# A minibinder against bacterial dihydrofolate reductase

The binder covers a surface of bacterial dihydrofolate reductase made of loops and helices, where charged side chains lie among hydrophobic ones. All structures and binding outcomes here come from computational prediction rather than measurement.

Target sequence: MILTIVVAHDPNLVIGKEGGLPWRYPEDLKHFKQTTMGGTMIMGRGVFEELNEIPLPGRKNIVLTRTKTYDNVDTYTSLQIALDELDEEEVFIIGGGVLYRDALPMADKMIVTQVNKEYYGDTYFPEYRDDIGKIWIEADRRETDDLTFLVFERA

Starting binder, 71 residues: MATPEEEKRLEDALNANARLLADFPPEEAAEIFVRILKKRLGDRIPLTPEVLADQREKVRAIVREVDRLDQ

Co-folded model of the target and the binder:
């Protein structure tokens, strides 16, 4: 099983503000959809509530929650329990901040969108950039005026 | 007609939901967003027919732009 983080963050590692993205970039919306379509995603309860409890179509949606259940998605109480129950070849971690922090030490791959502009936010991705060239090997890079799309693989 | 503060709340809501909305056809995404606005912001800002029409068109434009990017 390949555990892949999918994240968009600004230069200060901001990933969210008040339960949502602080930005809207059509290229990143398309990139996220193409990356995850047909796959299996794991998200925290907060992210599912940001989606208004509507699962993203065409993908298996798994929600991590200790207490609440939803009748339209599979739920597990922890990341490790979810991973132990899954036999998928690849699983995508789509946030939020707590889940990214728990997943980063065990992830095999990161698909990262770096947003060029700075935004105010209250939720952050864990610092990883000191580990580039060490733990994280850049496998792909595509730059636009507003965004840099990166793939990192664990060495 | 919306105040600057109301416009910010509407823009924040659009940003927060764009990932969800981009996965639906334009007309369906627009109606999903209207339901979200009424549920989340109906007590806080006036959602007049003019405000809602503007928000529907913004959603349609977003979805169409995302659909065009890999044509």
């Amino acid at each position: 099983m390949i555990l892949t983080i999918v994240v968009a963050h600004d230069p200060n590692l901001v990933i969210g503000k008040e339960g949502g993205l602080p930005w809207r970039y059509p290229e990143d919306l398309k990139h996220f959809k193409q990356t995850t379509m047909g796959g299996t995603m794991i998200m925290g309860r907060g992210v599912f509530e940001e989606l208004n409890e509507i699962p993203l179509p065409g993908r298996k949606n798994i929600v991590l929650t200790r207490t609440k259940t939803y009748d339209n998605v599979d739920t597990y109480t922890s990341l490790q329990i979810a991973l132990d129950e899954l036999d998928e070849e690849e699983v995508f971690i789509i946030g939020g901040g707590v889940l990214y922090r728990d997943a980063l030490p065990m992830a095999d791959k990161m698909i990262v969108t770096q947003v060029n502009k700075e935004y105010y936010g209250d939720t952050y991705f864990p610092e990883y950039r000191d580990d580039i060239g060490k733990i994280w090997i850049e496998a792909d890079r595509r730059e636009t005026d507003d965004l840099t799309f990166l793939v990192f693989e664990r060495a | 007609m919306a105040t600057p503060e109301e416009e910010k709340r509407l823009e924040d809501a659009l940003n927060a939901n764009a990932r969800l909305l981009a996965d639906f056809p334009p007309e369906e995404a627009a109606e999903i967003f209207v339901r979200i606005l009424k549920k989340r912001l109906g007590d806080r800002i006036p959602l007049t027919p003019e405000v809602l029409a503007d928000q529907r068109e913004k959603v349609r434009a977003i979805v169409r732009e995302v659909d065009r990017l890999d044509q």

Target residues are always labelled as such; all other residues, and all substitutions, belong to the binder. Each trial modifies the current lead, the best design so far, and is compared with it. Substitutions carry forward only when a trial yields a new lead.

## Helix 1 and its neighbors around target Arg24

Problem 1. N15Q with D67Y: good idea or bad idea for binding?

Solution. Bad idea; predicted binding drops sharply. Asn15 in helix 1 hydrogen-bonds to target Arg24 and the backbone of target Pro22. The longer Gln15 keeps the backbone bond but loses the arginine. Tyr67 in helix 3 only grazes target Lys33, so position 15 is the likelier cause, though it is not isolated.

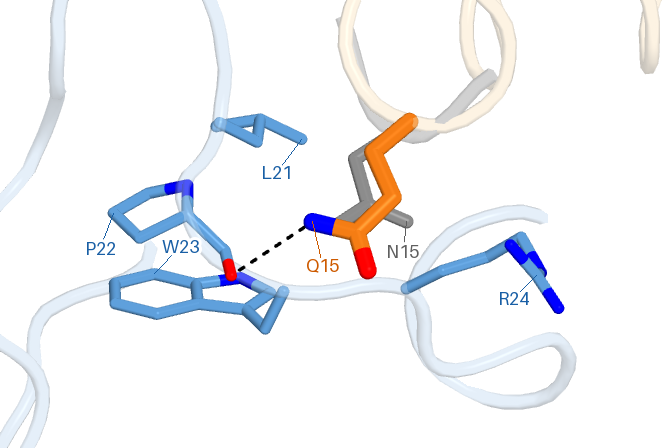
N15Q beside target Pro22, Trp23 and Arg24, with the old side chain gray, the new one orange and target residues blue. The close-ups each come from a single predicted structure, whose polar contacts are dashed; the text follows the consensus of the predictions, so the two can differ.

Problem 2. E11V with D12E would impair recognition of the target. True?

Solution. True, recognition is predicted to suffer. In helix 1, Glu11 forms a salt bridge with target Arg24, and Asp12 with target Lys17. Both bridges disappear. Valine has no charge, while Glu12 keeps its charge, suggesting that reach matters too.

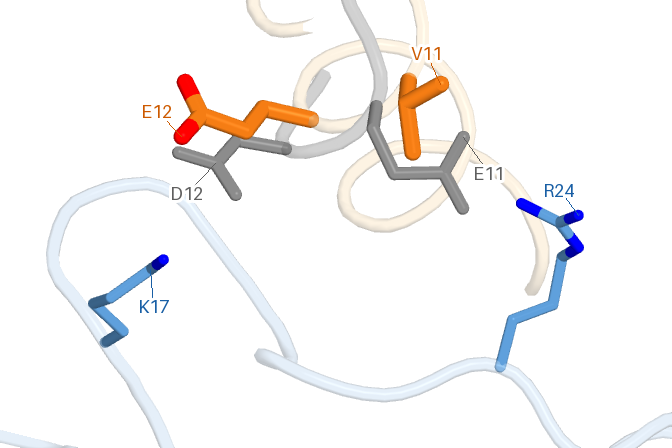
E11V and D12E with target Lys17 and Arg24.

Problem 3. What do N15Y and D23I do to affinity?

Solution. They greatly lower predicted affinity. Tyr15 rests against target Trp23 and Arg24 without asparagine's hydrogen bonds. At the end of helix 1, Ile23 still touches target Arg59 but cannot reproduce the salt bridge of Asp23. Packing appears to be a poor replacement for these polar interactions.

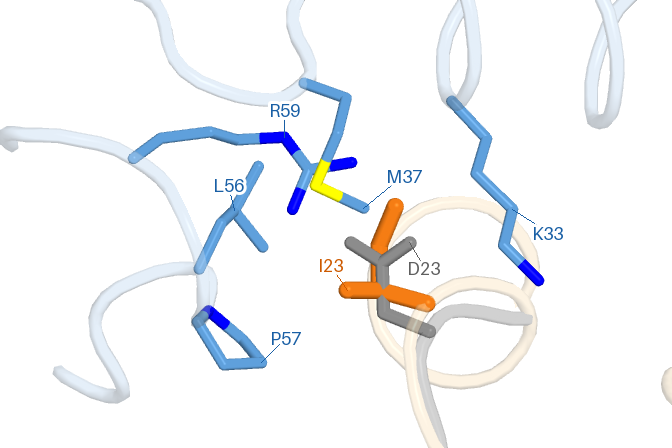
D23I near target Lys33, Pro57 and Arg59.

Problem 4. Is the variant with N15I and L20I a stronger binder than the current lead, or a weaker one?

Solution. A much weaker one, as modelled. The nonpolar Ile15 loses the hydrogen bonds to target Pro22 and Arg24. Further along helix 1, Leu20 meets target Leu51, Ile54 and Leu56, whereas the differently branched Ile20 misses the first of these. Either loss could contribute.

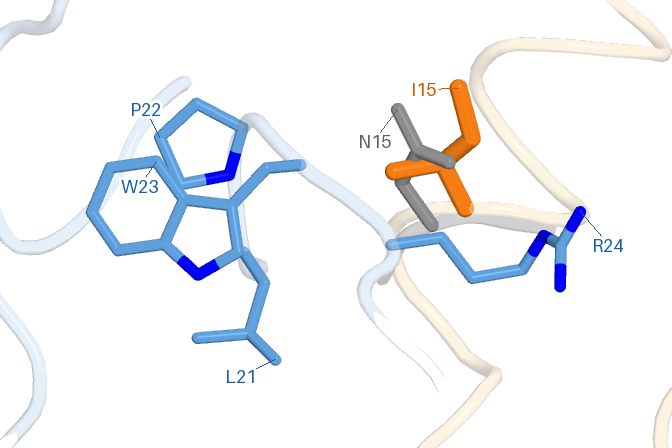
N15I beside target Pro22, Trp23 and Arg24.

Problem 5. If the binder carried L14E and V66E, would binding get stronger?

Solution. No, it is predicted to weaken greatly. Leu14 in helix 1 lies against target Arg24, and Val66 in helix 3 against target Pro26, Leu29 and Lys30. The variant cannot be placed reliably on the target, so its contacts are unknown. Partly burying two charges is a plausible cost.

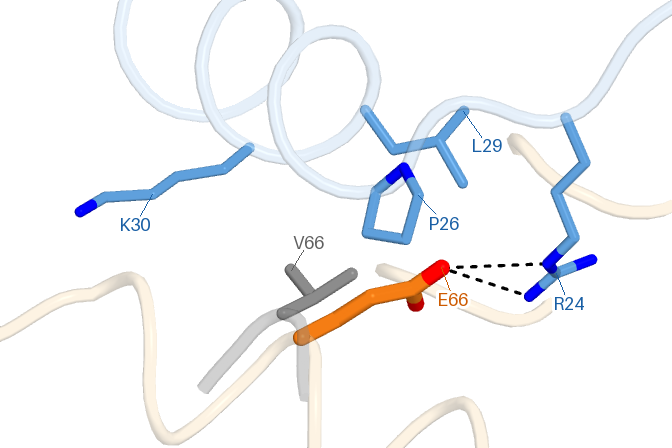
V66E among target Arg24, Pro26, Leu29 and Lys30.

Problem 6. Is binding enhanced by N15D with N17S?

Solution. No, predicted binding is essentially unaltered. Asp15, similar in size to asparagine, trades the original contacts for a salt bridge with target Arg24, which may compensate. In helix 1, Ser17 gives up the hydrogen bond from Asn17 to target Asn52.

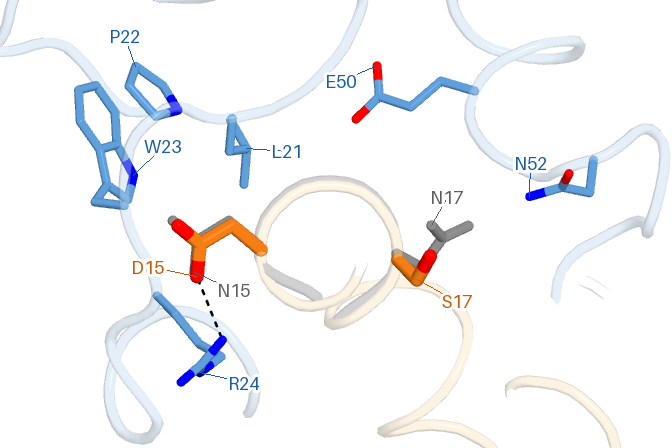
N15D and N17S with target Arg24, Glu50 and Asn52.

## The surfaces around target Asn52 and Arg24

Problem 7. N17T with R44K: good idea or bad idea for binding?

Solution. Good idea; predicted affinity rises, and this becomes the current lead. Thr17 loses the bond to target Asn52 and brushes target Glu50. Arg40 in helix 2 shifts a hydrogen bond from target Asn52 to the backbone of target Glu50. Loop position 44 makes no lasting contact before or after. These changes do not clearly explain the gain.

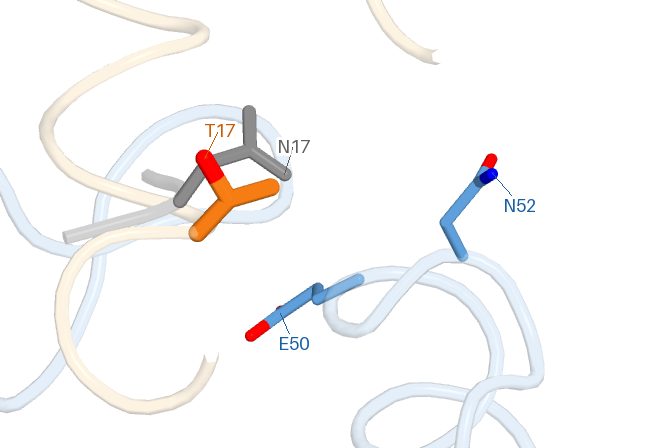
N17T near target Glu50 and Asn52.

Problem 8. R40E with V66D would impair recognition. True?

Solution. True, and severely so in the prediction. Glu40 cannot donate arginine's hydrogen bonds to the backbone of target Glu49 and Glu50. Asp66 still meets target Lys30 but loses target Pro26 and Leu29, nonpolar neighbors that probably suit valine better.

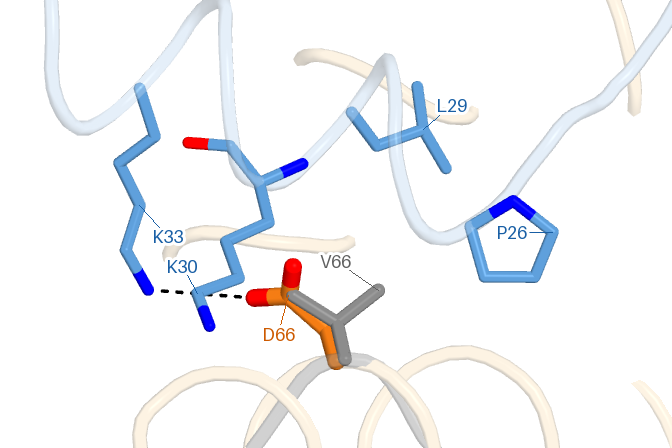
V66D with target Pro26, Leu29 and Lys30.

Problem 9. What do N15W and I36Y do to affinity?

Solution. They lower computed affinity steeply. The bulky Trp15 spreads across target Arg24, Pro26 and Leu29 without a hydrogen bond, apparently crowding Leu14 and Ala18 off that arginine. In helix 2, Tyr36 contacts target Asn52 as isoleucine does.

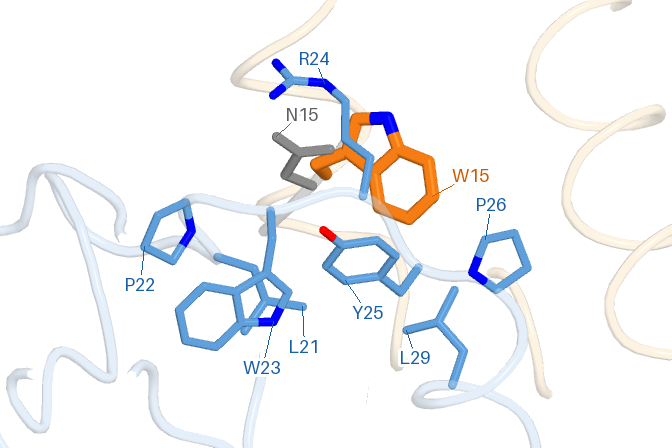
N15W among target Trp23, Arg24, Pro26 and Leu29.

Problem 10. Do N15Y, T17Q, D23K and R40K make a stronger binder than the current lead, or a weaker one?

Solution. A far weaker one, by prediction. No dependable bound arrangement emerges, so any explanation rests on the old contacts. Tyr15 replaces a short hydrogen-bonding partner of target Arg24, and Lys23 puts a positive charge where aspartate pairs with target Arg59.

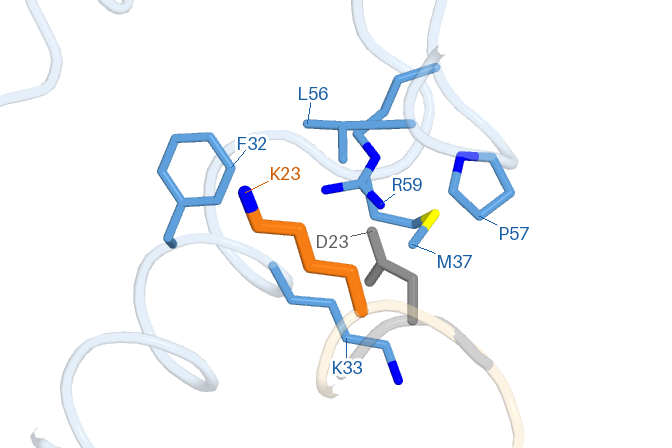
D23K near target Lys33, Pro57 and Arg59.

Problem 11. If the binder carried E11W and K39S, would binding get stronger?

Solution. No, it is expected to weaken considerably. Trp11 cannot form glutamate's salt bridge with target Arg24, and Ala18 also loses that arginine. Position 39 in helix 2 only skims target Asn52 either way, making the missing bridge the likelier explanation.

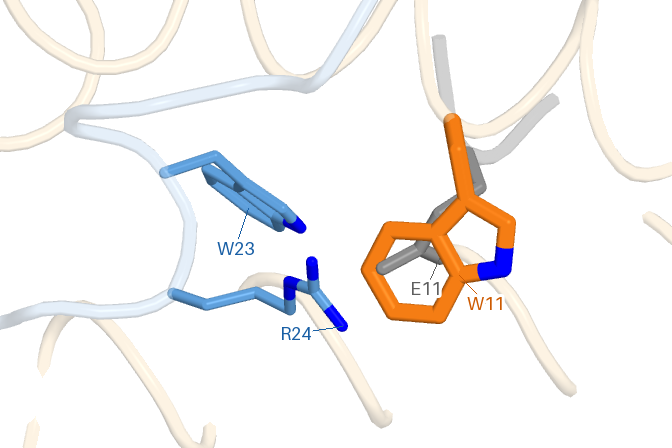
E11W beside target Trp23 and Arg24.

## Helices 1 and 3 across the target surface

Problem 12. Is binding enhanced by L14F with D23S?

Solution. Yes, predicted binding is enhanced, and both substitutions join the current lead. Phe14 keeps leucine's contact with target Arg24, and an aromatic ring may suit that flat, charged group. Ser23 replaces the salt bridge to target Arg59 with a hydrogen bond. Ala22 also regains a backbone hydrogen bond with target Lys33, and Ile62 reaches target Pro26. Neither substitution can be credited alone.

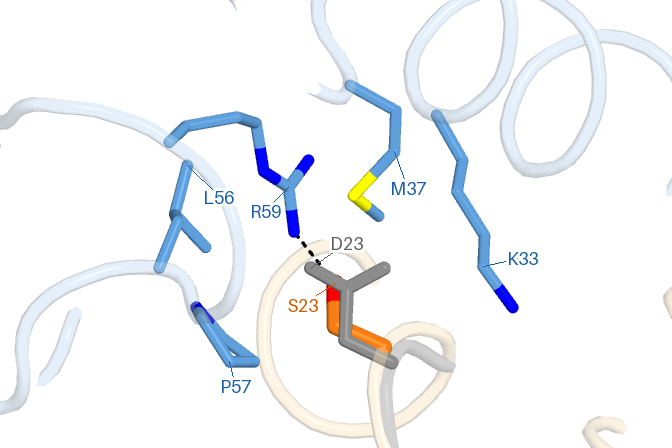
D23S with target Lys33, Pro57 and Arg59.

Problem 13. E11D, F14A, A16G and V66A: good idea or bad idea for binding?

Solution. Bad idea; modelled binding falls a long way. Every side chain shrinks. Asp11 loses the salt bridge and Ala14 the close packing with target Arg24, while Ala66 hardly reaches target Pro26, Leu29 and Lys30. Position 16 has only faint contacts either way, but glycine may destabilize helix 1.

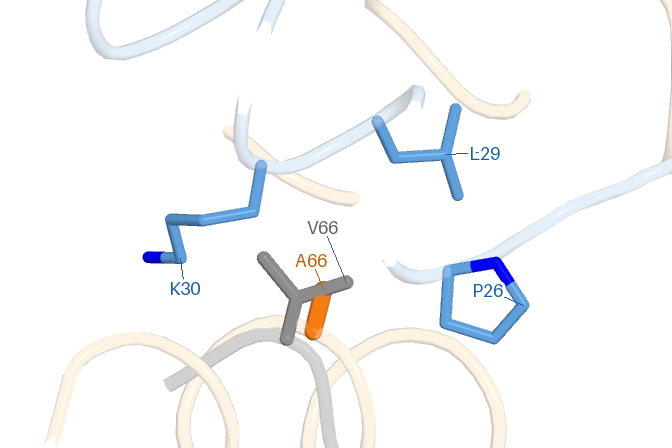
V66A with target Pro26, Leu29 and Lys30.

Problem 14. D12Q, A22W, I36T and V66E would impair recognition. True?

Solution. True, predicted recognition is badly impaired. Gln12 loses the salt bridge with target Lys17. Glu66 abandons valine's packing to pair with target Arg24, which loses its bonds to Glu11 and Asn15. Trp22 meets target Leu29 and Lys30 but loses the backbone bond with target Lys33. A new hydrogen bond from Thr36 to target Asn52 apparently cannot offset this disruption.

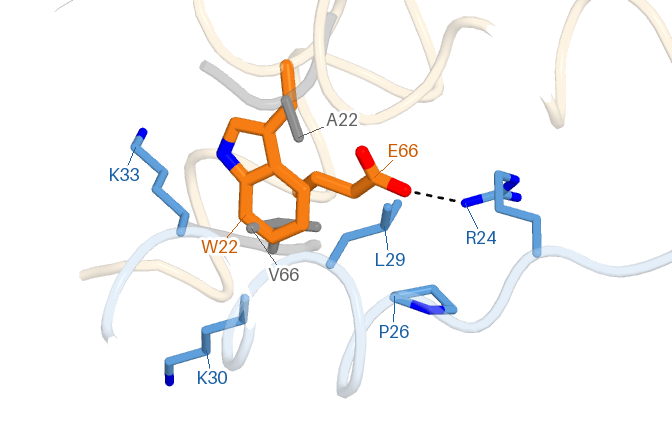
V66E and A22W with target Arg24, Pro26, Leu29, Lys30 and Lys33.

Problem 15. What do A22V, I32L, E57R and D70E do to affinity?

Solution. They raise predicted affinity, and all four enter the current lead. Val22 in helix 1 adds hydrophobic contact with target Leu29. In helix 3, the longer Glu70 exchanges a hydrogen bond to target Gln34 for a salt bridge with target Lys33. Position 32 still only grazes target Ile54, and position 57 stays off the interface, so Val22 and Glu70 are the likelier contributors.

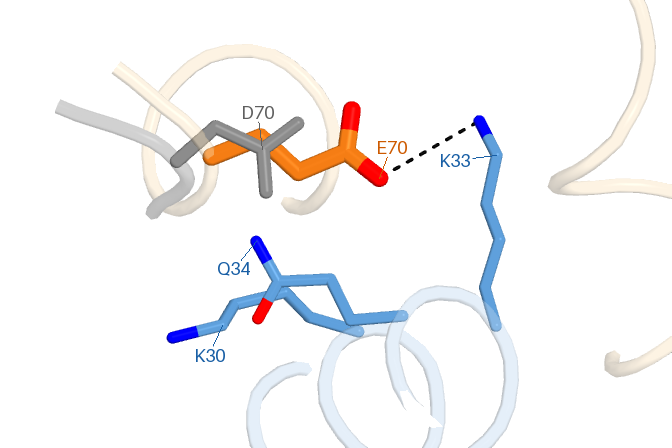
D70E near target Lys30, Lys33 and Gln34.

Problem 16. Do R9M and A18S make a stronger binder than the current lead, or a weaker one?

Solution. Neither; the variant is predicted to bind equivalently. In helix 1, position 9 has no stable target contact with either residue. Ser18 sits against target Arg24 and Leu29 just as alanine does, presumably because it is nearly as small.

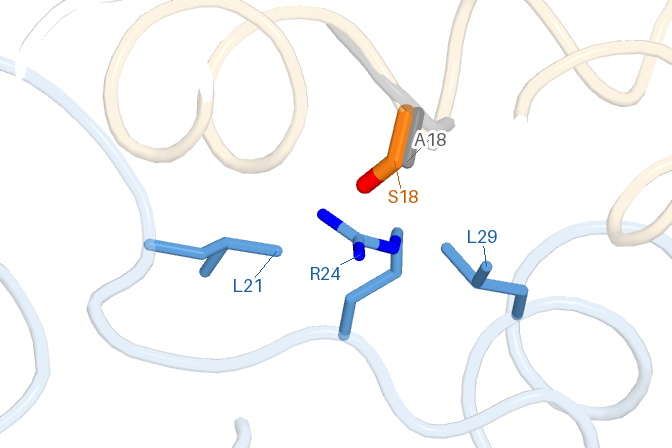
A18S with target Leu21, Arg24 and Leu29.

Problem 17. If the binder carried K8D and V22F, would binding get stronger?

Solution. No, computed binding weakens markedly. Asp8 in helix 1 removes a positive charge near target Lys17 but gains no partner. Phe22 retains valine's contacts, yet Arg19 and Ile62 lose target Leu29, and Ala18 loses target Arg24. The large ring may push its neighbors away.

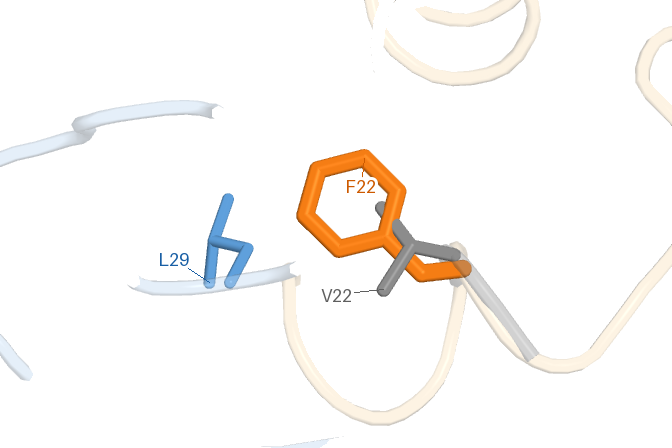
V22F beside target Leu29.

Problem 18. Is binding enhanced by E11D, N15E, V22S and R40Q?

Solution. No, predicted binding is greatly diminished. Asp11 and Glu15 both form salt bridges with target Arg24, and Ser22 keeps valine's contacts. However, position 15 leaves target Trp23, Ala18 loses target Arg24, and Arg19 loses target Leu29. Gln40 bonds to target Asn52 instead of the backbone of target Glu50. Matching charges seems insufficient when the surrounding fit loosens.

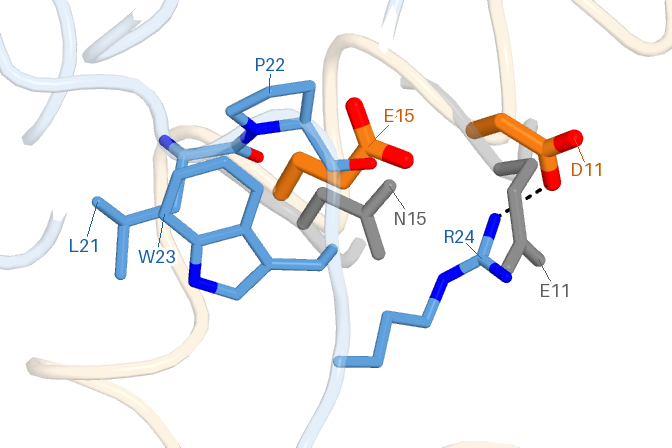
N15E and E11D with target Leu21, Pro22, Trp23 and Arg24.

Problem 19. A18S with R40K: good idea or bad idea for binding?

Solution. Neither, really; predicted binding holds steady. Ser18 again preserves alanine's contacts. Lys40 loses the bond to the backbone of target Glu50, while Lys8 gains a salt bridge with target Glu18. The lost bond therefore appears dispensable or replaceable.

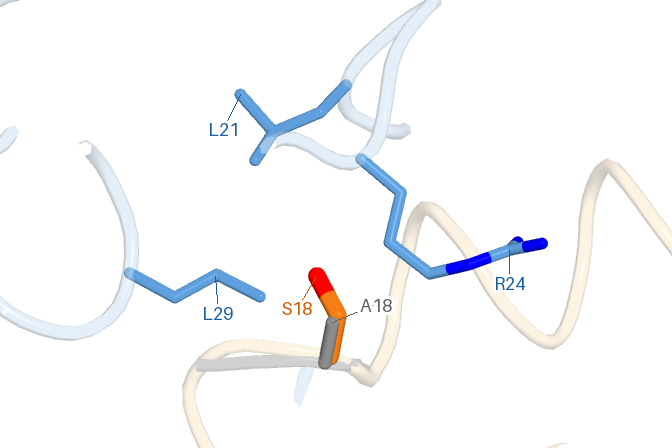
A18S beside target Leu21, Arg24 and Leu29.

## The whole interface

The best design comes from trial 15 and is predicted to bind far better than the start. It carries L14F, N17T, A22V, D23S, I32L, R44K, E57R and D70E.

Final sequence: MATPEEEKRLEDAFNATARLLVSFPPEEAAELFVRILKKRLGDKIPLTPEVLADQRRKVRAIVREVDRLEQ

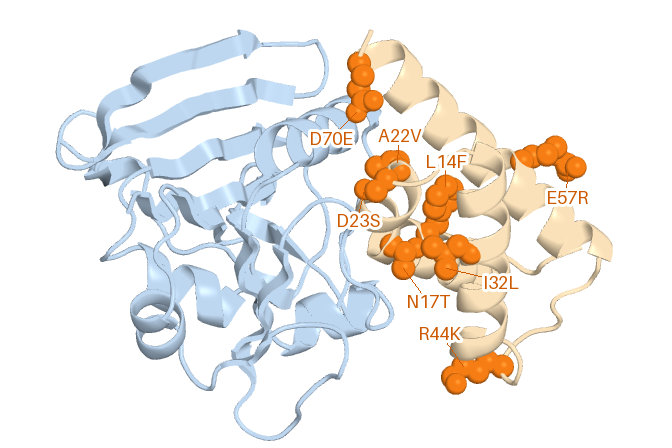
The final complex, with the target pale blue, the binder pale orange and side chains that differ from the start as orange spheres.

Because every trial combines substitutions, preferences at single positions are inferences. The predictions favor surrounding target Arg24 with glutamate at 11, a large hydrophobic residue at 14, a short polar asparagine or aspartate at 15, and a small alanine or serine at 18. Nearby, Asp12 pairs with target Lys17.

Around target Pro26 and Leu29, they favor compact hydrophobic packing from Val22 and Val66, supported by Ile62 and Leu69. The best design also sets Leu20 against target Leu51, Ile54 and Leu56, and offers Ser23 as a hydrogen-bonding partner for target Arg59 and Glu70 as a countercharge for target Lys33. Arginine or lysine serves at 40.

The predictions disfavor longer, aromatic or nonpolar residues at 15, replacing Glu11, aromatic bulk at 22, isoleucine or lysine at 23, and acids or alanine at 66. They also argue against adding a salt bridge at the expense of the packing around it.